An antibody Fv against a DUF910 family protein

The binder, an antibody Fv, covered a helical surface on a DUF910 family protein from Bacillales. One stretch of that surface was rich in glutamate and aspartate and another in arginine, with leucines in both.

Target sequence: MQNKNQIQSIQTYGDVLVLFKRFGIHIYTGDSLGDLELMEDELQELHQGGLIDSREYIEARNILRARRRQVE

Starting design: VH: EVQLVQSGAEVKKPGSSVKVSCKASGGNFRRSFFSWVRQAPGQGLEWMGVIYVKFGTANYAQKFQGRVTITADESTSTAYMELSSLRSEDTAVYYCARYTFLGLSDPSWGQGTLVTVSS VL: NFMLTQPHSVSESPGKTVTISCTRSSGDIAPLGVQWYQQRPGSAPTTVIYENKHRPSGVPDRFSGSIDSSSNSASLTISGLKTEDEADYYCQSEDDIGTYDVFGGGTKLTVL

Predicted complex (target, then binder):
């Protein structure tokens, strides 16, 4: 189920936001680093719960890591 | 800044167990990964396993599956590695390393704990 | 499962440049990230490169990391070699589902 309807690659920060929106997850606190930490939590929970596959997980994680480097 | 202080050296007999502690100060303990890596005398680094503290979930290298247990205690900010059924080839320096989900830019390493297994 | 293969040793003179390779046996090396650690005798490892090419704060820019997708390998390049760079160097990467890490066998760098 996780991968059947999600063939689209996750290439941008916006794609990560779209991924979260699919699960009703909206992260927007006005603190860039705080938002990334919350996204980290949600991404790991989605993967551990089997709601996203390993490809989606790795792609999203890489994007969040690149974003983290920009806000540091 | 995160600092990791490990428990002291141990001398163990074959067949026994050892539990090494890794106390963290600074940083966000709950949102940390703690990896355990060992190094036998004159040998390279060997990854043993990792825990993500918030979820309490651990993953282990296949070689150690069934002999290693990695845990974390949020109340004391301490990660633990327990290795059972010790043999002489388990003689090594055991390191803990802490990093976060979003980056490895500032991984912290403990000072290492020498475990010697001899009869 | 996969392996990371490094040369056992390399040597070069002070002021020169050395490159240490790290070849991944299966799975694409680039998206999974490569870390490089320096270990001096009697000390814990320290990170000199993370996520393929990034330097932690305090690591001099003469340390650089790169990826060659065609050979499925990573490289650590140290220019302007100093005697203090003499150490063991390990590459490290993760499996393609993000559950475990693998270290390369390590490379002893001698600065003559």
């Amino acid at each position: 189920m996780q991968n059947k309807n999600q063939i689209q690659s996750i290439q941008t920060y916006g794609d990560v936001l779209v991924l979260f929106k699919r699960f009703g997850i909206h992260i927007y606190t006005g603190d860039s680093l705080g938002d990334l930490e919350l996204m980290e939590d949600e991404l790991q929970e989605l993967h551990q719960g089997g709601l996203i596959d390993s490809r989606e997980y790795i792609e999203a994680r890489n994007i969040l890591r690149a974003r983290r480097r920009q806000v540091e | 800044e995160v600092q990791l202080v490990q428990s002291g050296a141990e001398v163990k007999k074959p067949g026994s167990s050892v539990k090494v502690s890794c106390k963290a100060s600074g940083g966000n303990f709950r949102r940390s990964f703690f990896s355990w890596v060992r190094q036998a005398p004159g040998q390279g680094l060997e990854w043993m396993g990792v825990i993500y503290v918030k979820f309490g979930t651990a993953n282990y290298a296949q070689k150690f599956q069934g002999r290693v247990t990695i845990t974390a205690d949020e109340s004391t900010s301490t990660a633990y590695m327990e290795l059972s059924s010790l043999r002489s080839e388990d003689t090594a320096v055991y390191y803990c390393a802490r990093y976060t989900f979003l980056g490895l830019s500032d991984p912290s390493w403990g000072q290492g704990t020498l475990v010697t297994v001899s009869s | 499962n996969f392996m990371l293969t490094q040369p056992h040793s390399v040597s070069e003179s002070p002021g020169k440049t050395v490159t240490i390779s790290c070849t991944r046996s299966s799975g694409d090396i680039a998206p999974l990230g490569v870390q490089w650690y320096q270990q001096r005798p009697g000390s814990a490892p320290t990170t000199v490169i993370y996520e393929n090419k990034h330097r932690p704060s305090g690591v001099p820019d003469r340390f650089s990391g790169s990826i060659d997708s065609s050979s499925n390998s990573a490289s650590l390049t140290i220019s302007g070699l100093k005697t203090e760079d003499e150490a063991d160097y390990y590459c490290q990467s993760e499996d393609d589902i993000g559950t475990y890490d693998v270290f390369g066998g390590g490379t002893k760098l001698t600065v003559l």

All structures and binding effects described here were predicted by computation, and none was measured. Residues are numbered sequentially along each chain, not by an antibody scheme. Each candidate was made from the running best and replaced it only if it ranked higher.

The first candidate carried light-chain E94Y in CDR-L3, where the glutamate formed a salt bridge with target Arg61. With this mutation, the predicted hold on the target loosened sharply. The complex could not be modelled confidently, but a bulky, neutral ring was presumably a poor substitute for the arginine's charge partner.

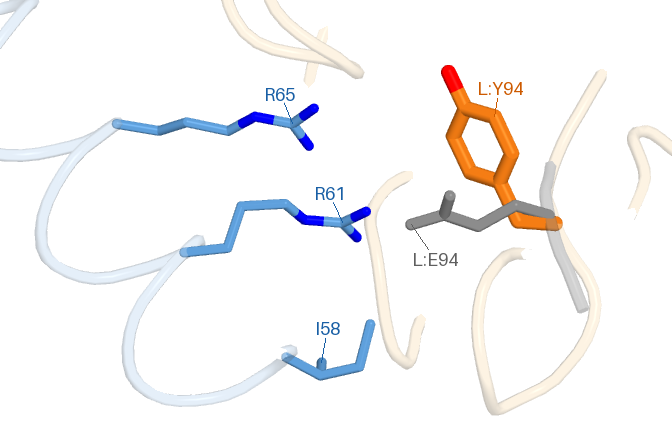
Light-chain E94Y is laid onto the earlier pose near target Ile58, Arg61 and Arg65, with the old side chain gray, the new one orange and target residues blue. Each close-up shows one of several predicted models, with close polar atoms joined by dashes; the text counts only contacts that most of the models share.

Heavy-chain T57D changed a CDR-H2 threonine that only grazed target Gln48. Swapping in aspartate was predicted to leave an about equally good binder, and it was not kept. The aspartate hydrogen-bonded to Gln48, while heavy-chain Lys54 lost its packing against target Asp41, so gain and loss may have cancelled.

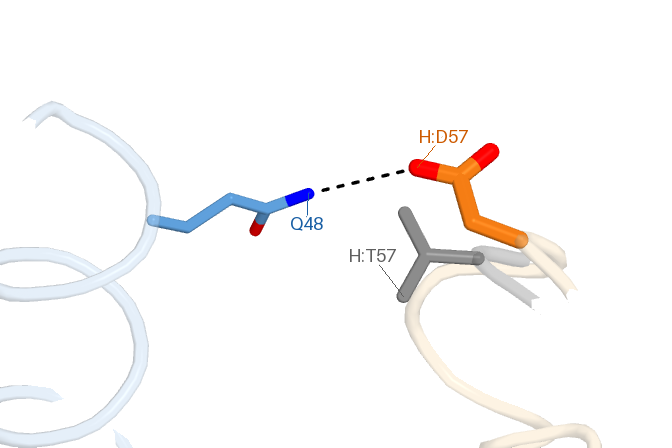
Heavy-chain T57D is shown with target Gln48.

Light-chain E51L replaced a CDR-L2 glutamate that lay against target Arg65 and paired with target Arg69. Placed in the running best, it shifted computed binding very unfavorably. No reliable pose emerged, and the likely cost was leaving those arginines without a neighboring negative charge.

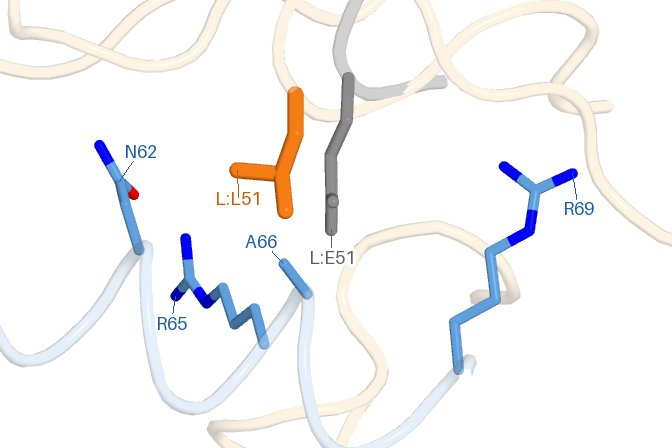
Light-chain E51L is shown with target Asn62, Arg65, Ala66 and Arg69.

Next came heavy-chain T100I, at a CDR-H3 position with no steady target contact. The result was a far looser predicted binder than the running best, with no dependable pose. Contacts did not explain this, though the threonine may have helped to shape the loop.

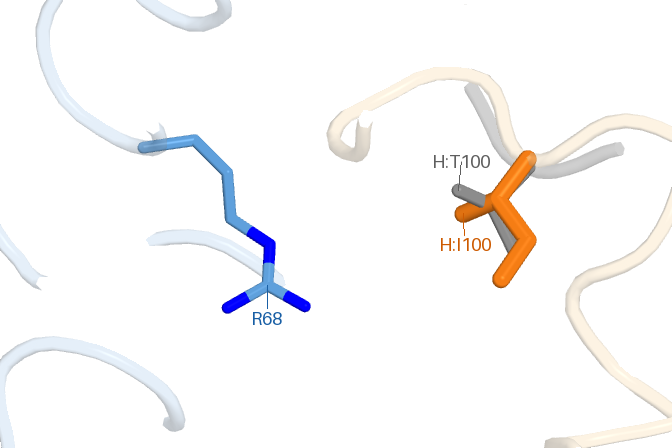
Heavy-chain T100I is shown with target Arg68.

Heavy-chain G103D altered a glycine in the same loop that also lacked steady contact. With aspartate there, the modelled hold tightened greatly, and this candidate became the running best. The new side chain only brushed target Arg68. Elsewhere, heavy-chain Tyr52 gained a hydrogen bond to target Glu40, and heavy-chain Lys54 stopped packing against target Asp41. Attraction to the nearby arginines or a less flexible loop could have contributed, since so light a touch hardly explained the gain.

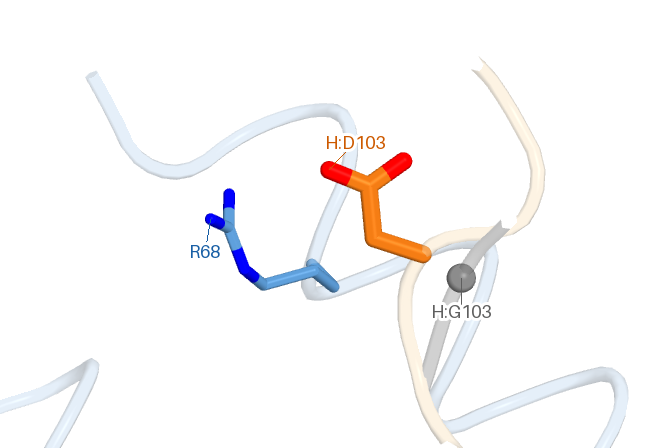
Heavy-chain G103D is shown with target Arg68.

Heavy-chain R31E reversed the charge of a CDR-H1 arginine that formed salt bridges with target Glu40 and Asp41. The swap was predicted to leave a much weaker binder. It could not be placed on the target with confidence, plausibly because the glutamate was repelled by those acids.

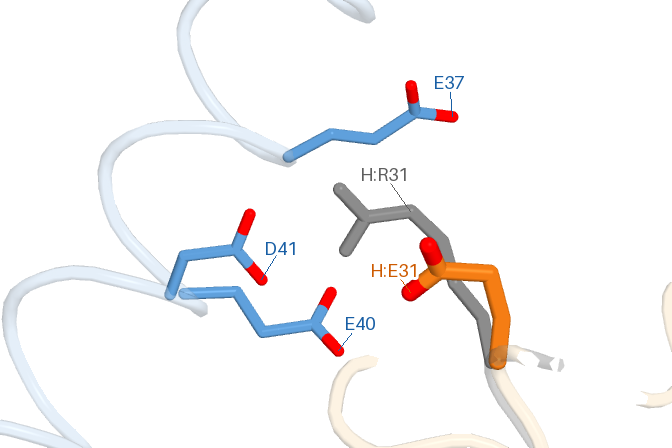
Heavy-chain R31E is shown with target Glu37, Glu40 and Asp41.

Light-chain H54K replaced a CDR-L2 histidine that rested against target Arg69 and hydrogen-bonded to it. In the running best, this mutation moved predicted binding strongly in the unfavorable direction, and the pose became uncertain. A largely neutral histidine can sit comfortably against arginine, whereas lysine probably brought like charges together.

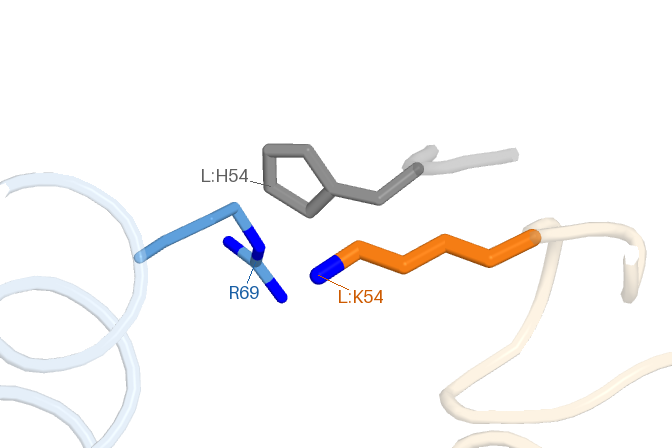
Light-chain H54K is shown with target Arg69.

The next candidate was heavy-chain L104P, at a CDR-H3 leucine that packed against target Arg65. It was computed to bind more loosely than the running best. Proline still touched Arg65, but light-chain Glu51 no longer packed there, while light-chain Ile97 gained contact with target Ser54. The constrained proline backbone may have disturbed the fit around the arginine.

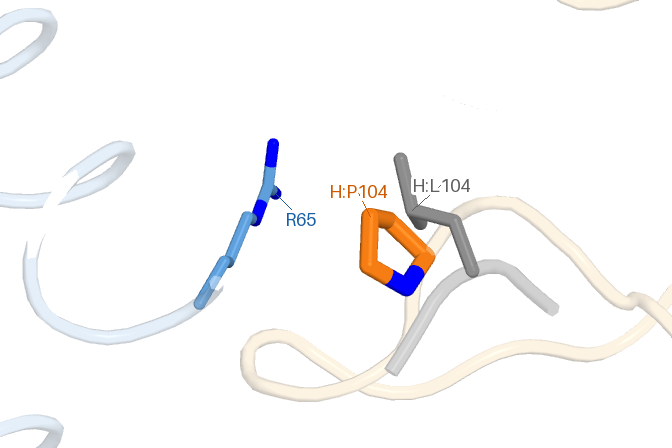
Heavy-chain L104P is shown with target Arg65.

Heavy-chain D103W exchanged the aspartate that skimmed target Arg68. With tryptophan, the predicted hold loosened greatly, so aspartate stayed. The ring found no steady contact. Heavy-chain Phe33 and Leu102 gained packing against target Gln44 and Arg65, respectively, but heavy-chain Arg31 and Tyr52 lost their polar links to target Glu40. Taken with the glycine result, this suggested that the position favored a small acid over mere bulk.

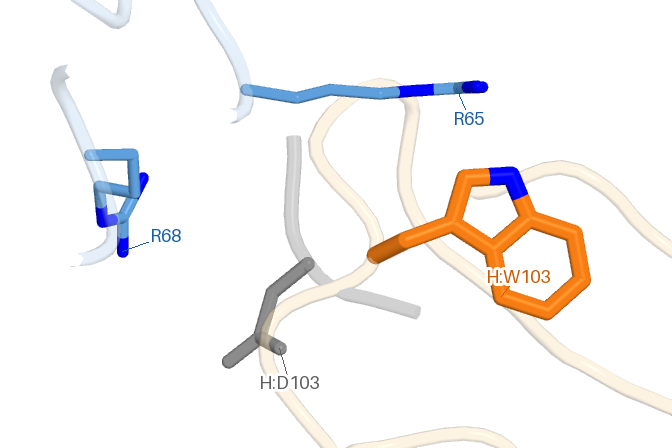
Heavy-chain D103W is shown with target Arg65 and Arg68.

Heavy-chain K54P changed a CDR-H2 lysine that was salt-bridged to target Asp41. Swapping in proline left a far weaker binder in the prediction. Proline made no lasting contact, and heavy-chain Phe101 came away from target Leu43, despite gains elsewhere at target Glu37 and Ser54. Both the lost charge and an altered loop backbone could have been responsible.

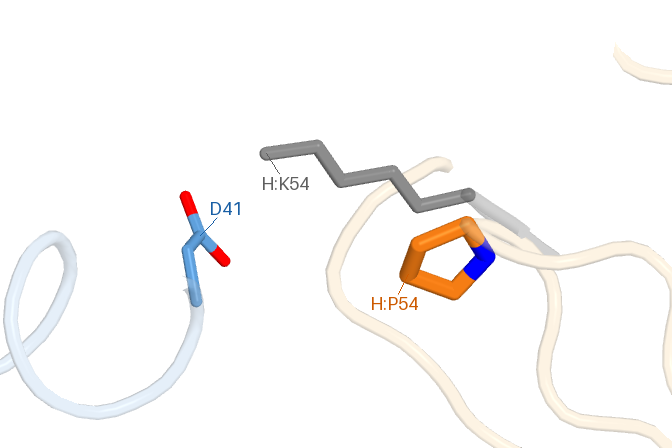
Heavy-chain K54P is shown with target Asp41.

Heavy-chain R31K returned to the arginine that bridged target Glu40 and Asp41. Placed in the running best, it shifted predicted binding favorably and was carried forward. Lysine paired with Asp41 alone, light-chain Ile97 gained packing against target Ser54, and heavy-chain Tyr52 lost its hydrogen bond to target Glu40. Positive charge seemed to suit this position, but the contacts did not clearly explain why lysine outranked arginine.

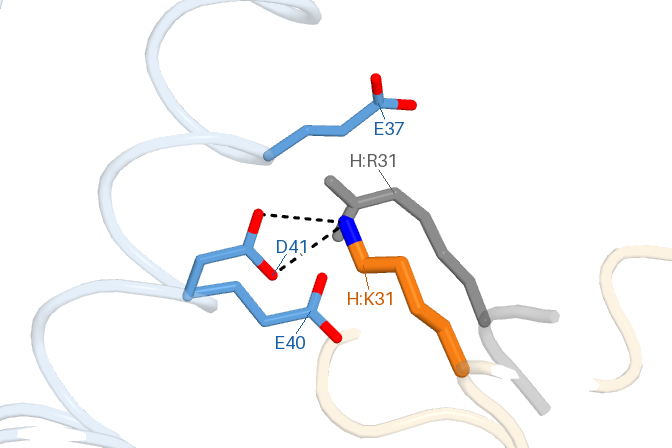
Heavy-chain R31K is shown with target Glu37, Glu40 and Asp41.

Heavy-chain F101W was evaluated next. This CDR-H3 phenylalanine sat among target Glu40, Leu43, Gln44, Tyr57 and Arg61, with its backbone hydrogen-bonded to target Arg65. The candidate was a looser predicted binder than the running best. Tryptophan kept those contacts, reached target Leu64 and added a hydrogen bond to Tyr57, so lost contacts were not the explanation. Perhaps the larger ring crowded the site.

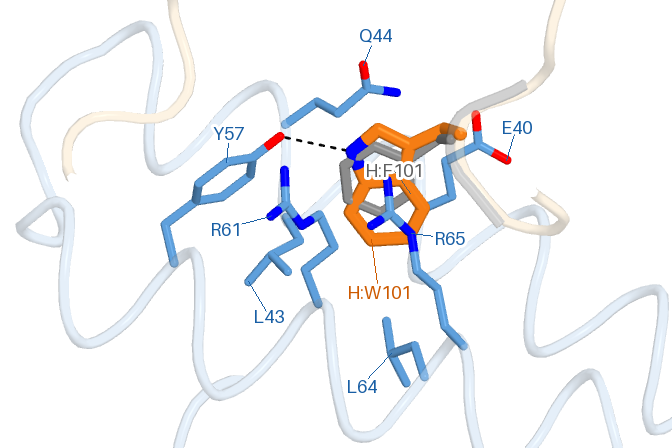
Heavy-chain F101W is shown with target Glu40, Leu43, Gln44, Tyr57, Arg61, Leu64 and Arg65.

Heavy-chain L102Q changed the adjacent leucine, which nestled against target Leu36, Glu40, Leu64 and Arg68. With glutamine, the computed hold loosened drastically, and no trustworthy pose remained. A polar amide was probably ill suited to a patch formed by leucines and the aliphatic stems of charged residues.

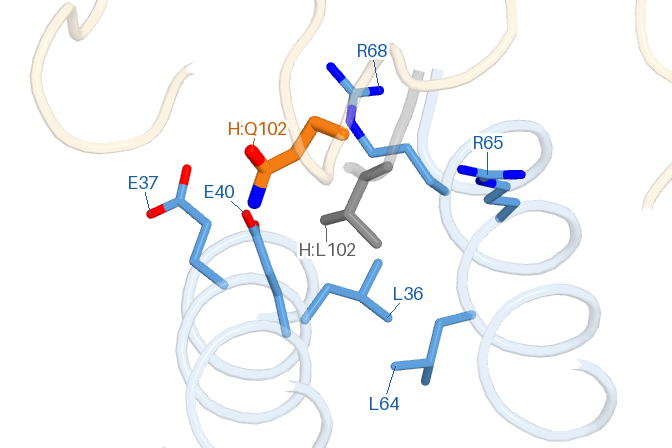
Heavy-chain L102Q is laid onto the earlier pose near target Leu36, Glu40, Leu64 and Arg68.

Light-chain P31K replaced a CDR-L1 proline whose backbone hydrogen-bonded to target Asn62. The swap was expected to leave binding about as good as before, and proline was retained. Lysine made the same backbone bond, which suggested that the side chain mattered little to this contact.

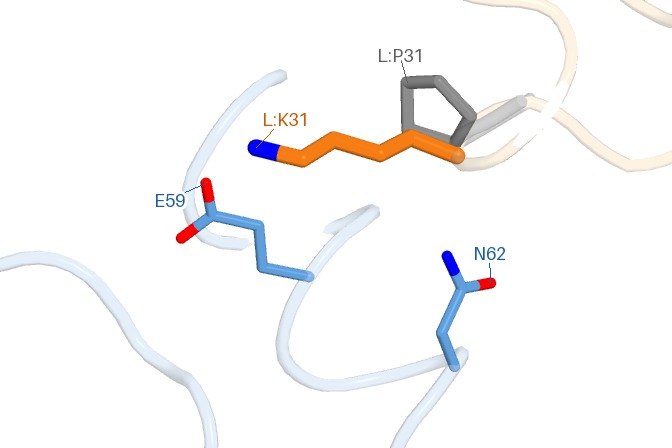
Light-chain P31K is shown with target Glu59 and Asn62.

Heavy-chain F101L revisited the ring lodged among target Glu40, Leu43, Gln44, Tyr57 and Arg61. In the running best, it left predicted binding roughly where it was and was not adopted. Leucine lost Leu43 and Tyr57 but kept the rest, including the backbone bond to target Arg65. Heavy-chain Asp103 gained a salt bridge to target Arg68, and heavy-chain Lys31 packed against target Asp41, while heavy-chain Tyr52 and Lys54 lost polar links to target Gln44 and Asp41. These shifts may have balanced out around a smaller but adequate hydrophobe.

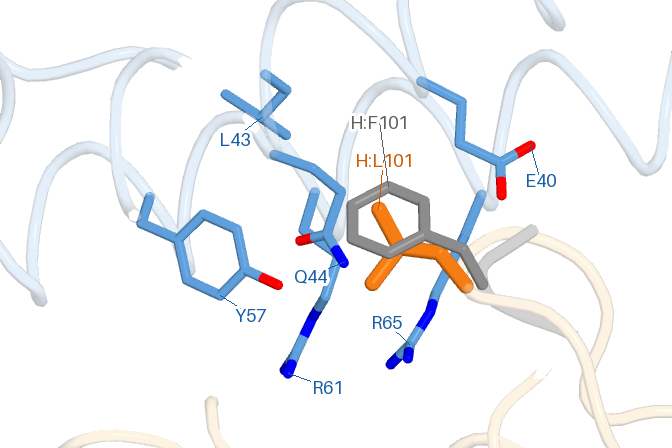
Heavy-chain F101L is shown with target Glu40, Leu43, Gln44, Tyr57, Arg61 and Arg65.

Heavy-chain L102T put threonine in place of the leucine touching target Leu36, Glu40, Leu64 and Arg68. The resulting candidate was predicted to bind far more loosely than the running best, and its placement was uncertain. Being shorter and more polar, threonine probably failed, as glutamine had, to supply the nonpolar packing of leucine.

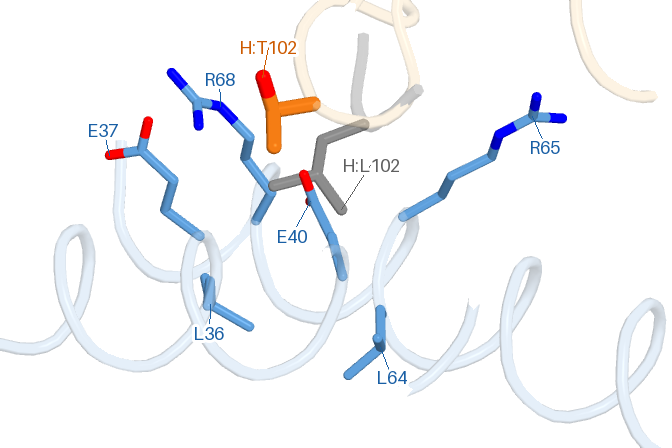
Heavy-chain L102T is shown with target Leu36, Glu40, Leu64 and Arg68.

The best design overall carried heavy-chain R31K/G103D with an unchanged light chain. It ranked far above the start in predicted binding, and its interface was modelled with confidence.

Final design: VH: EVQLVQSGAEVKKPGSSVKVSCKASGGNFRKSFFSWVRQAPGQGLEWMGVIYVKFGTANYAQKFQGRVTITADESTSTAYMELSSLRSEDTAVYYCARYTFLDLSDPSWGQGTLVTVSS VL: NFMLTQPHSVSESPGKTVTISCTRSSGDIAPLGVQWYQQRPGSAPTTVIYENKHRPSGVPDRFSGSIDSSSNSASLTISGLKTEDEADYYCQSEDDIGTYDVFGGGTKLTVL

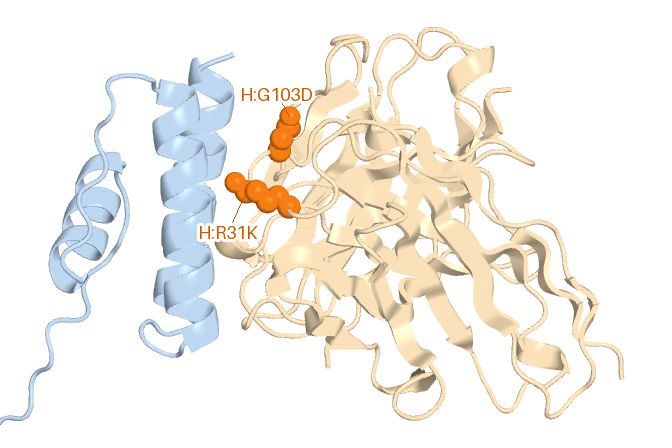
The final complex is shown with the target pale blue, the binder pale orange and the heavy-chain R31K/G103D side chains as orange spheres.

The predictions favored a nonpolar CDR-H3 center flanked by complementary charges. Heavy-chain position 102 did best with leucine against target Leu36 and Leu64, and heavy-chain position 101 accepted phenylalanine or leucine more readily than tryptophan. Facing the acidic stretch around target Asp41, the favored residues were lysines at heavy-chain positions 31 and 54, the latter also pairing with target Glu45 in the final model. Facing the arginines, they were light-chain Glu94 at target Arg61, light-chain Glu51 and His54 at target Arg69, and heavy-chain Asp103, which gave the largest predicted gain, near target Arg68.

The predictions argued against facing a target charge with a like charge, trading those binder acids for bulky neutral residues, or putting a polar residue at heavy-chain position 102. They also disfavored proline at heavy-chain positions 54 and 104, and isoleucine in place of heavy-chain Thr100, even though that threonine made no steady contact with the target.